Designing an antibody Fv against a phage ABA sandwich domain-containing protein

Target: MTEQQIIKTLATEVMGWRWIYHVELDLWGWHSPDEFRKGWNPLENIADAWMIVEKFKNGDPILRAKFAVLLPVIIYEIEPKDICKAAMKVVAEHYGN

Starting Fv, numbered sequentially along VH and along VL: VH: QVQLVQSGAEVKKPGSSVKVSCKASGGSISSLAISWVRQAPGQGLEWMGWILGKYGLTNYAQKFQGRVIITADESSNTAYMELNSLKSEDTAVYYCAKLEHREYGLYVRPEPGLLDIWGQGTMVTVSS VL: DIVLTQTPLSLPVSLGDQASISCRSSQSLLDSNGETFLHWYLQKPGQSPKLLIYKVSNRFSGVPDRFSGSGSGTDFTLKISRVEAEDLGVYFCSQGDDDGTVTFGAGTKLELK

This is the structural model for those sequences.
Amino acid sequence: MTEQQIIKTLATEVMGWRWIYHVELDLWGWHSPDEFRKGWNPLENIADAWMIVEKFKNGDPILRAKFAVLLPVIIYEIEPKDICKAAMKVVAEHYGN
Amino acid sequence: QVQLVQSGAEVKKPGSSVKVSCKASGGSISSLAISWVRQAPGQGLEWMGWILGKYGLTNYAQKFQGRVIITADESSNTAYMELNSLKSEDTAVYYCAKLEHREYGLYVRPEPGLLDIWGQGTMVTVSS
Amino acid sequence: DIVLTQTPLSLPVSLGDQASISCRSSQSLLDSNGETFLHWYLQKPGQSPKLLIYKVSNRFSGVPDRFSGSGSGTDFTLKISRVEAEDLGVYFCSQGDDDGTVTFGAGTKLELK
């Protein structure tokens, strides 16, 4: 999968966001009922990646546990791509692909 | 309710361009999203791109990026698809179709892949 | 990119037969909001495609109830309970994305034996 496909999968399958056009900003971004976000890149930005961590933390306990065991044990070794890789593995297992 | 009527068949030489029209009736082109789909003889359907004329918003299939230009003209109530640098492989019937979309406040979104009204098609033949 | 694989590519029938057409996606089409944007079109000989079924199982306006769609995830089916002459043609499945991109299956030709 390309990086763009990974970001799209994480935005839609983990975060529940939709890709939408903002008419005043004249750009595309990720939308939920309360938020609009442009330029989200959890593969490279730790703050963006941590939104995925928070989503699992506050979600289904089984999925949270599956996600947590896939992360590096040592906290300062956790990188944005580690978070994304763990999340992608949970998505693949949960939806059967 | 909405109807889409396309321009007539064209014969083109390789390296030239074609501009196919799609005139709307029963609705304003500026309130519609128009998608373009082609079909080579005996082949399946291939999506090319779409326009939402109200915002001048377009999206093109990667295969056609750089060769296709989709526009809309509110005064004539007509959408256009221009395909440049024609090759024999571009011989096909070209369709316009209405793409459903939603608007909420400052946001607009196409309904994914929902093409409910189709034009009659325009045959474009590219031969030397 | 998502690939839609239709089977069979050709389906010979007699009038009155039940027909079943399969569309398989390379990835699940179930989104996190529980929606699936898989659609079916019929292209009769010499005509443009017409929308038949949208979002897996919803018949478009004017479509006879002998047409039904079903499936989930990666596997989808269009069924015709009793084939009529006007049902002959090529059936395409499609899937769409939030940015309005569309992918079509290769088509299934429903034809007389």

All structures and binding outcomes here are computational predictions rather than assay results.

1. The first candidate combined VH Trp50→Phe and Val108→Tyr with VL Asn33→Gln and Phe37→Met, and ranked lower than the starting parent. No reliable pose emerged. In the parent, VH Trp50 lay against target Trp28, VH Val108 made a backbone hydrogen bond with target Tyr21, and both VL residues bordered target Arg18. A tyrosine may have crowded Tyr21, but no swap could be singled out.

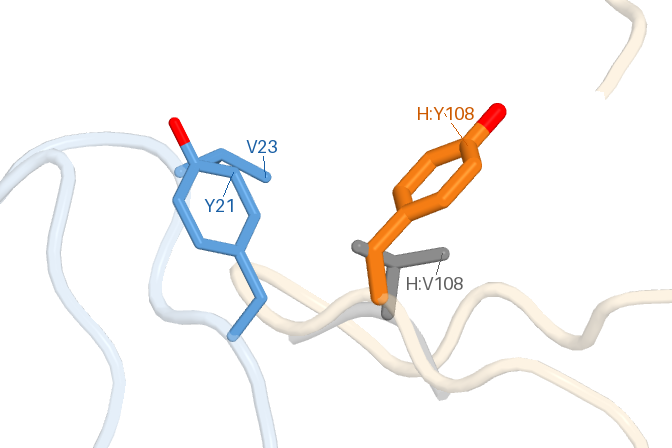
VH Val108→Tyr near target Tyr21 and Val23, with the old side chain gray, the new one orange and target residues blue. Each close-up shows one of several predicted models, with close polar atoms joined by dashes; only those that persist from model to model count as bonds in the text.

2. With VH Thr58→Lys, Leu106→Gly and Arg109→Asp plus VL Asp98→Glu, predicted binding was reduced. The parent's VH Leu106, in CDR-H3, covered target His22, Val23 and Glu24, and its VL Asp98 formed a salt bridge with target Arg18. Glycine removed a packing side chain and glutamate lengthened the acid, but the docking was too uncertain to show which mattered.

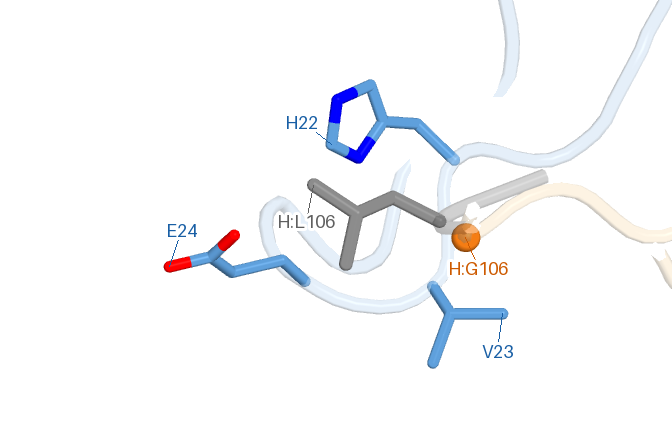
VH Leu106→Gly beside target His22, Val23 and Glu24.

3. VH Leu106→Gly, Tyr107→Leu and Arg109→Ala, together with VL Asp98→Glu, ranked far lower. VH Tyr107 had nestled among target Ile20, His22, His31 and Phe36, with VH Arg109 also touching Ile20. Shrinking three CDR-H3 side chains at once may have stripped away too much surface, though there was no dependable pose to check.

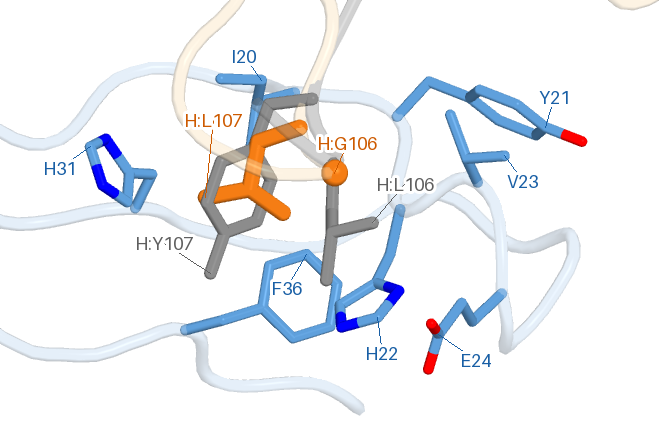
VH Tyr107→Leu and Leu106→Gly along target Ile20 to Glu24, with His31 and Phe36.

4. The pair VH Tyr107→Val and Arg109→Ile was predicted to bind much more weakly. Both swaps put β-branched residues next to target Ile20, and valine may have been too short to reach target His31. The candidate could not be placed with confidence.

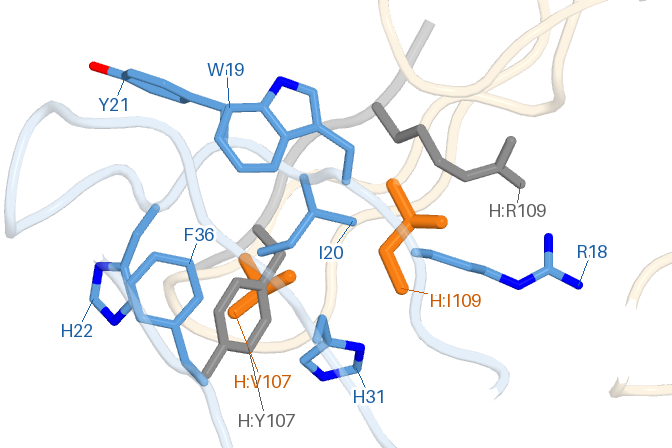
VH Tyr107→Val and Arg109→Ile around target Arg18, Ile20, His22 and His31.

5. Next came VH Tyr55→Thr and Leu57→Ile with VL Asn33→Arg and Asp97→His, and predicted binding fell sharply. In the parent, these CDR-H2 residues rested on target Val23, Tyr21 and Trp28, while VL Asp97 paired with target Lys8. The swaps removed that acid and put a positive charge beside target Arg18. Either could have been costly, but the pose was unresolved.

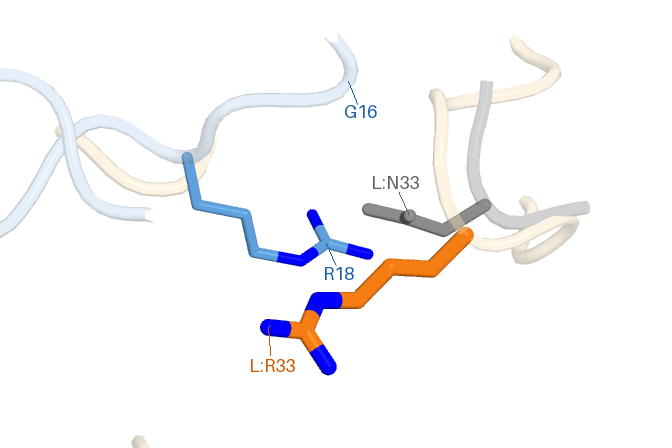
VL Asn33→Arg near target Gly16 and Arg18, with the candidate laid onto the parent's pose.

6. A candidate carrying VH Leu32→Gln, VH Arg109→Asp and VL Asp98→Pro ranked lower. VH Leu32 had made no consistent contact, whereas VL Asp98 had engaged both target Arg18 and the backbone of target Trp19. Proline could make neither polar interaction and would constrain CDR-L3, although the lack of a settled pose left the cause open.

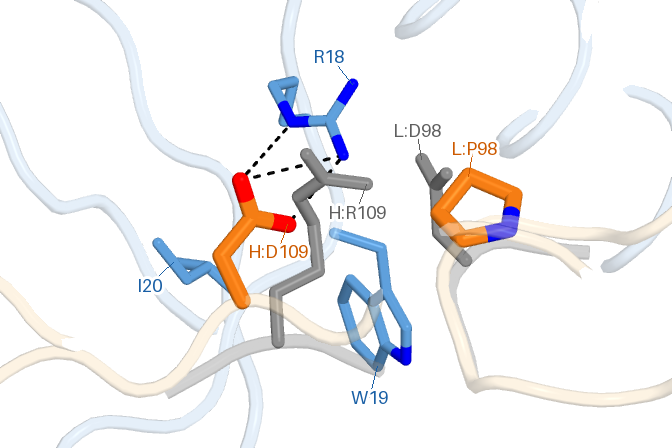
VH Arg109→Asp and VL Asp98→Pro by target Arg18, Trp19 and Ile20.

7. VL Asn33→Tyr alone left predicted binding essentially unchanged. The CDR-L1 tyrosine lay against target Arg18, as the asparagine had, and added a hydrogen bond to the backbone of target Gly16. The site accommodated a ring without evident gain, so the parent was kept.

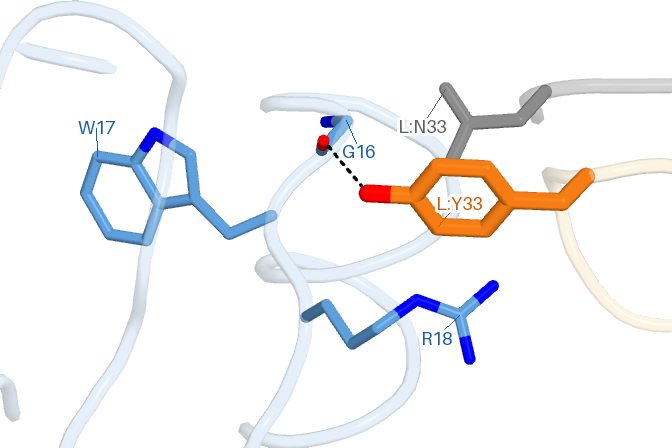
VL Asn33→Tyr beside target Gly16, Trp17 and Arg18.

8. Combining VH Leu57→Met, Leu106→Gln and Val108→Phe with VL Asp31→His gave a much lower ranking, and no trustworthy pose. The parent's VH Leu57 and Val108 both touched target Tyr21, and its VL Asp31 formed a salt bridge with target Arg18. This was the second aromatic at VH 108 to rank lower, suggesting limited room there, though neither was tried alone.

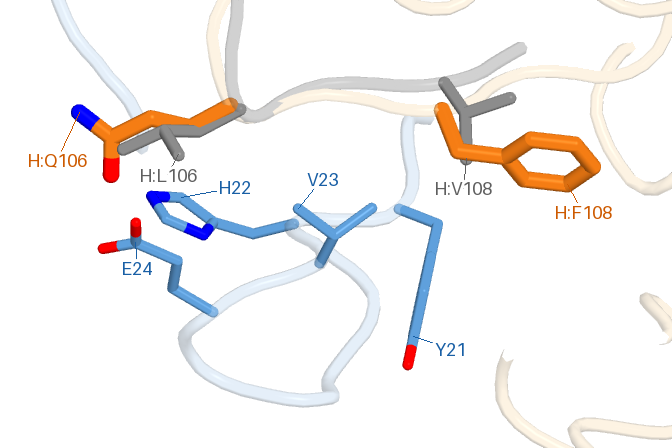
VH Leu106→Gln and Val108→Phe along target Tyr21 to Glu24.

9. With VH Leu106→Gly and Arg109→Gln, predicted binding improved, and this candidate became the parent. VH Gly106 gave up the side-chain packing but kept the backbone hydrogen bond to target Val23. VH Gln109 still touched target Ile20, without arginine's positive charge next to target Arg18. VH Pro110 gained contact with target Trp28, while VH Tyr104 left Ile20. Relief of repulsion may have helped, but it could not be the whole story, since earlier combinations with Asp, Ala or Ile at VH 109 had ranked lower.

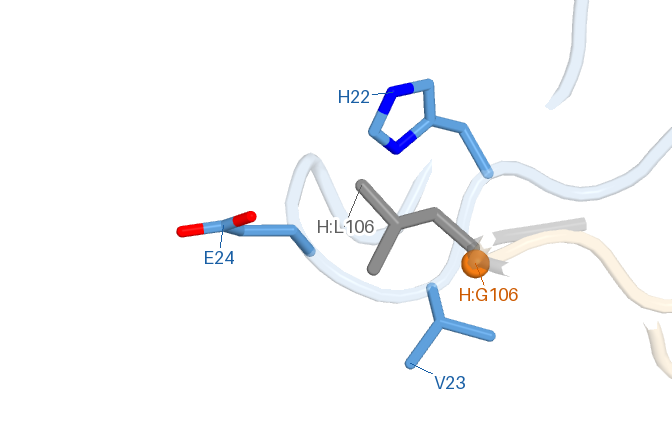
VH Leu106→Gly next to target His22, Val23 and Glu24.

10. VH Gly106→Leu and Tyr107→Leu, with VL Gln27→Tyr and Asp31→His, were predicted to bind more tightly, and all were carried forward. The restored VH Leu106 again covered target His22, Val23 and Glu24, and VH Leu107 reached the same residues as the tyrosine. VL Tyr27 turned a glancing contact with target Asn97 into real packing. VL Asp31 had only grazed target Glu13 in this parent, whereas histidine lay against target Arg18. The gain plausibly came from broader packing, though no swap was isolated.

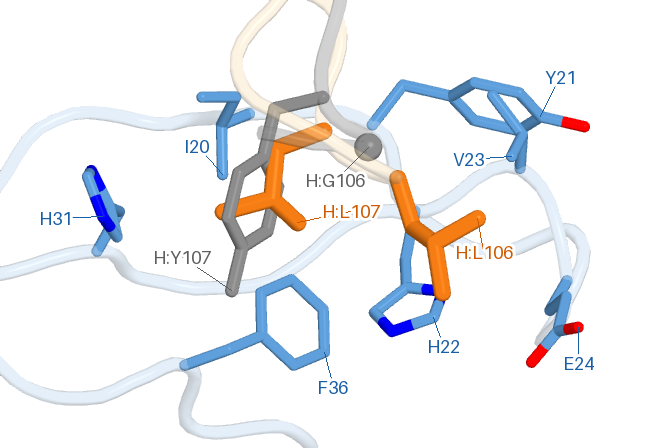
VH Tyr107→Leu and Gly106→Leu against target Ile20 to Glu24, His31 and Phe36.

11. Predicted binding was greatly reduced by VH Leu106→Ile and Leu107→Val with VL Asn33→Gly and Phe37→Leu. The docking became unreliable. The parent's two leucines had covered the patch around target His22, and its VL Phe37 had leaned on target Arg18. As in candidate 4, valine at VH 107 may have fallen short, but it again had company.

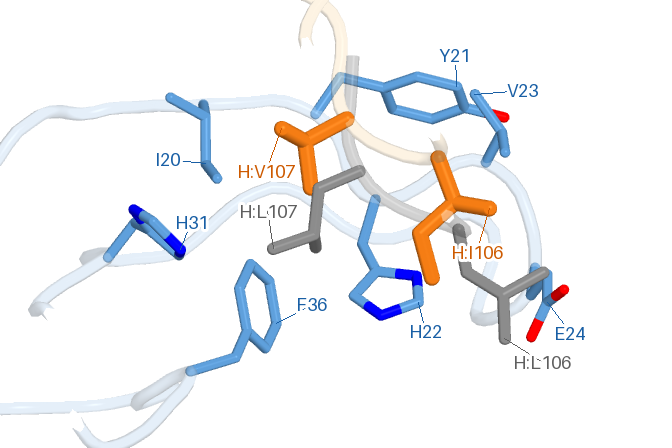
VH Leu106→Ile and Leu107→Val facing target Ile20 to Glu24, His31 and Phe36.

12. The single swap VL Phe37→Asp ranked about level with the parent and was not kept. It traded packing against target Arg18 for a salt bridge, and VL His31 gained a hydrogen bond to the backbone of target Trp17. However, VH Leu57 lost target Trp28 and VH Gln109 lost Arg18, so gains and losses may have cancelled.

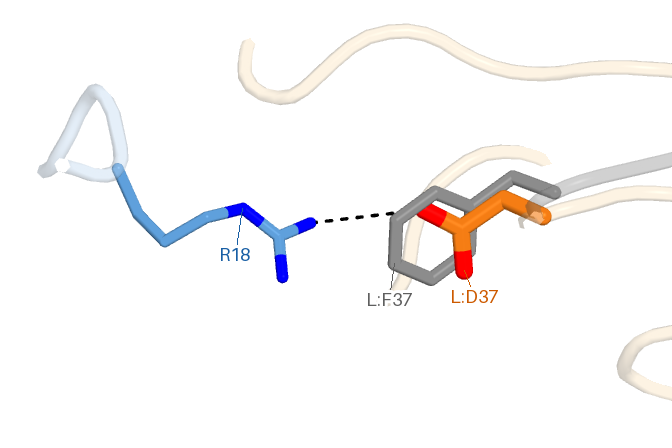
VL Phe37→Asp beside target Arg18.

13. VH Pro110→Met with VL Asn33→Tyr and Asp98→Leu ranked higher and became the parent. The pose shifted. VH Met110 kept the contact with target Trp28. VL Leu98 gave up the salt bridge to target Arg18 and settled against target Lys8, Trp19 and Trp30, a surface suited to a nonpolar side chain. VL Tyr33 packed against target Thr12 and Arg18, hydrogen bonding to target Glu13 and to the Trp19 backbone that VL Asp98 had released. CDR-L1 also picked up target Met1, Thr2 and Gln5, while CDR-H3 lost some packing, including that on target Phe36. Since Tyr33 alone had been neutral in candidate 7, any benefit from it probably depended on its new surroundings.

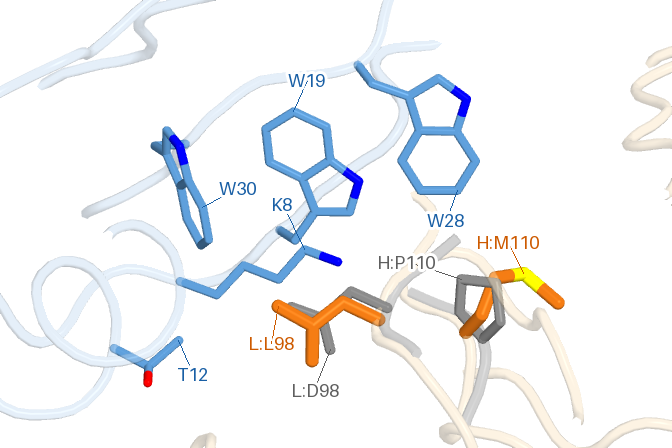
VL Asp98→Leu and VH Pro110→Met among target Lys8, Trp19, Trp28 and Trp30, with the old binder laid onto the new pose.

14. On its own, VH Met110→Glu was predicted to bind far more weakly, and left no credible pose. Both proline and methionine had offered target Trp28 a nonpolar surface. A carboxylate against that indole would probably shed water with little in return.

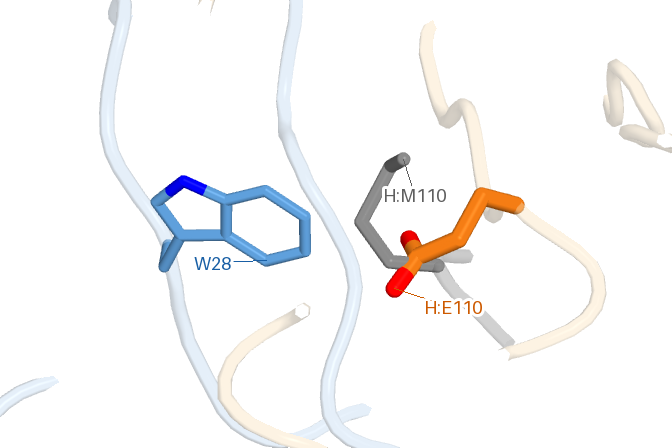
VH Met110→Glu next to target Trp28.

15. VL Ser32→Ala improved predicted binding and was kept. The serine had merely brushed target Thr12 and Glu13, whereas alanine sat against Thr12. Nearby, VL Leu30 moved from target Met1 and Thr9 onto target Lys8. Dropping a hydroxyl with no apparent partner may have let CDR-L1 fit this helix more snugly.

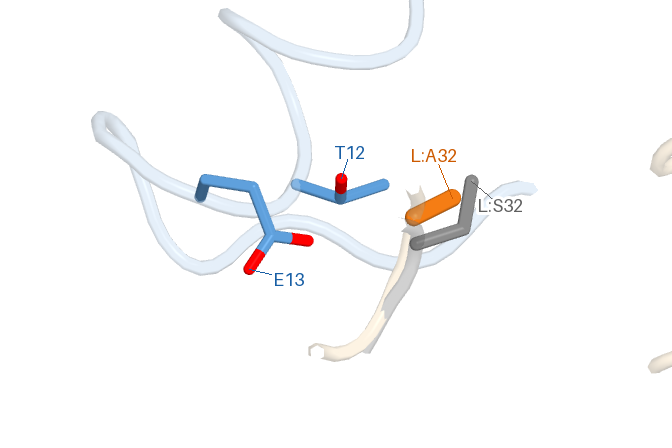
VL Ser32→Ala by target Thr12 and Glu13.

Candidate 15 was the best overall, ranking far above the start with a confidently modelled interface. It carried VH Leu107, Gln109 and Met110, and VL Tyr27, His31, Ala32, Tyr33 and Leu98.

Final Fv: VH: QVQLVQSGAEVKKPGSSVKVSCKASGGSISSLAISWVRQAPGQGLEWMGWILGKYGLTNYAQKFQGRVIITADESSNTAYMELNSLKSEDTAVYYCAKLEHREYGLLVQMEPGLLDIWGQGTMVTVSS VL: DIVLTQTPLSLPVSLGDQASISCRSSYSLLHAYGETFLHWYLQKPGQSPKLLIYKVSNRFSGVPDRFSGSGSGTDFTLKISRVEAEDLGVYFCSQGDLDGTVTFGAGTKLELK

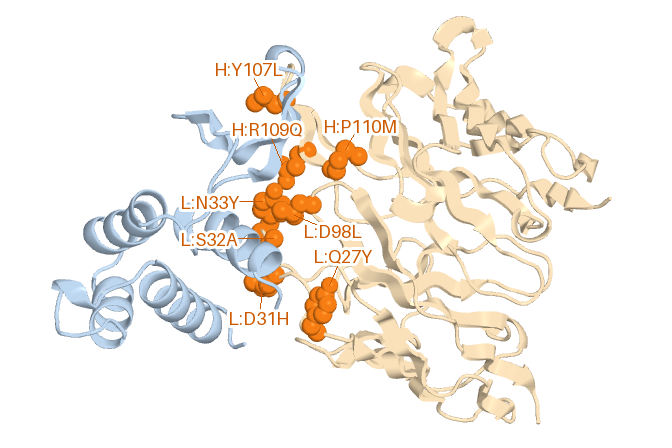
The final complex, with the target pale blue, the Fv pale orange and side chains that differ from the start as orange spheres.

Against this target, the predictions favored a CDR-H3 that ran along Ile20 to Glu24, held by backbone hydrogen bonds from VH 106 and 108 to target Val23 and Tyr21. Leucines at VH 106 and 107, valine at 108 and a neutral glutamine at 109 suited that stretch. Target Trp28 favored nonpolar neighbors, here VH Trp50 and Met110. On the VL side, the preferred arrangement laid Tyr27, Leu30, His31, a small Ala32 and Tyr33 along the target's first helix, with Leu98 against target Trp19 and Trp30 and Asp97 paired with target Lys8. Adding a salt bridge to target Arg18 brought no predicted gain.

The clearest thing to avoid was an acid at VH 110. Valine at VH 107, aromatics at VH 108 and arginine at VL 33 also looked unfavorable, but appeared only in combinations, so those warnings are weaker.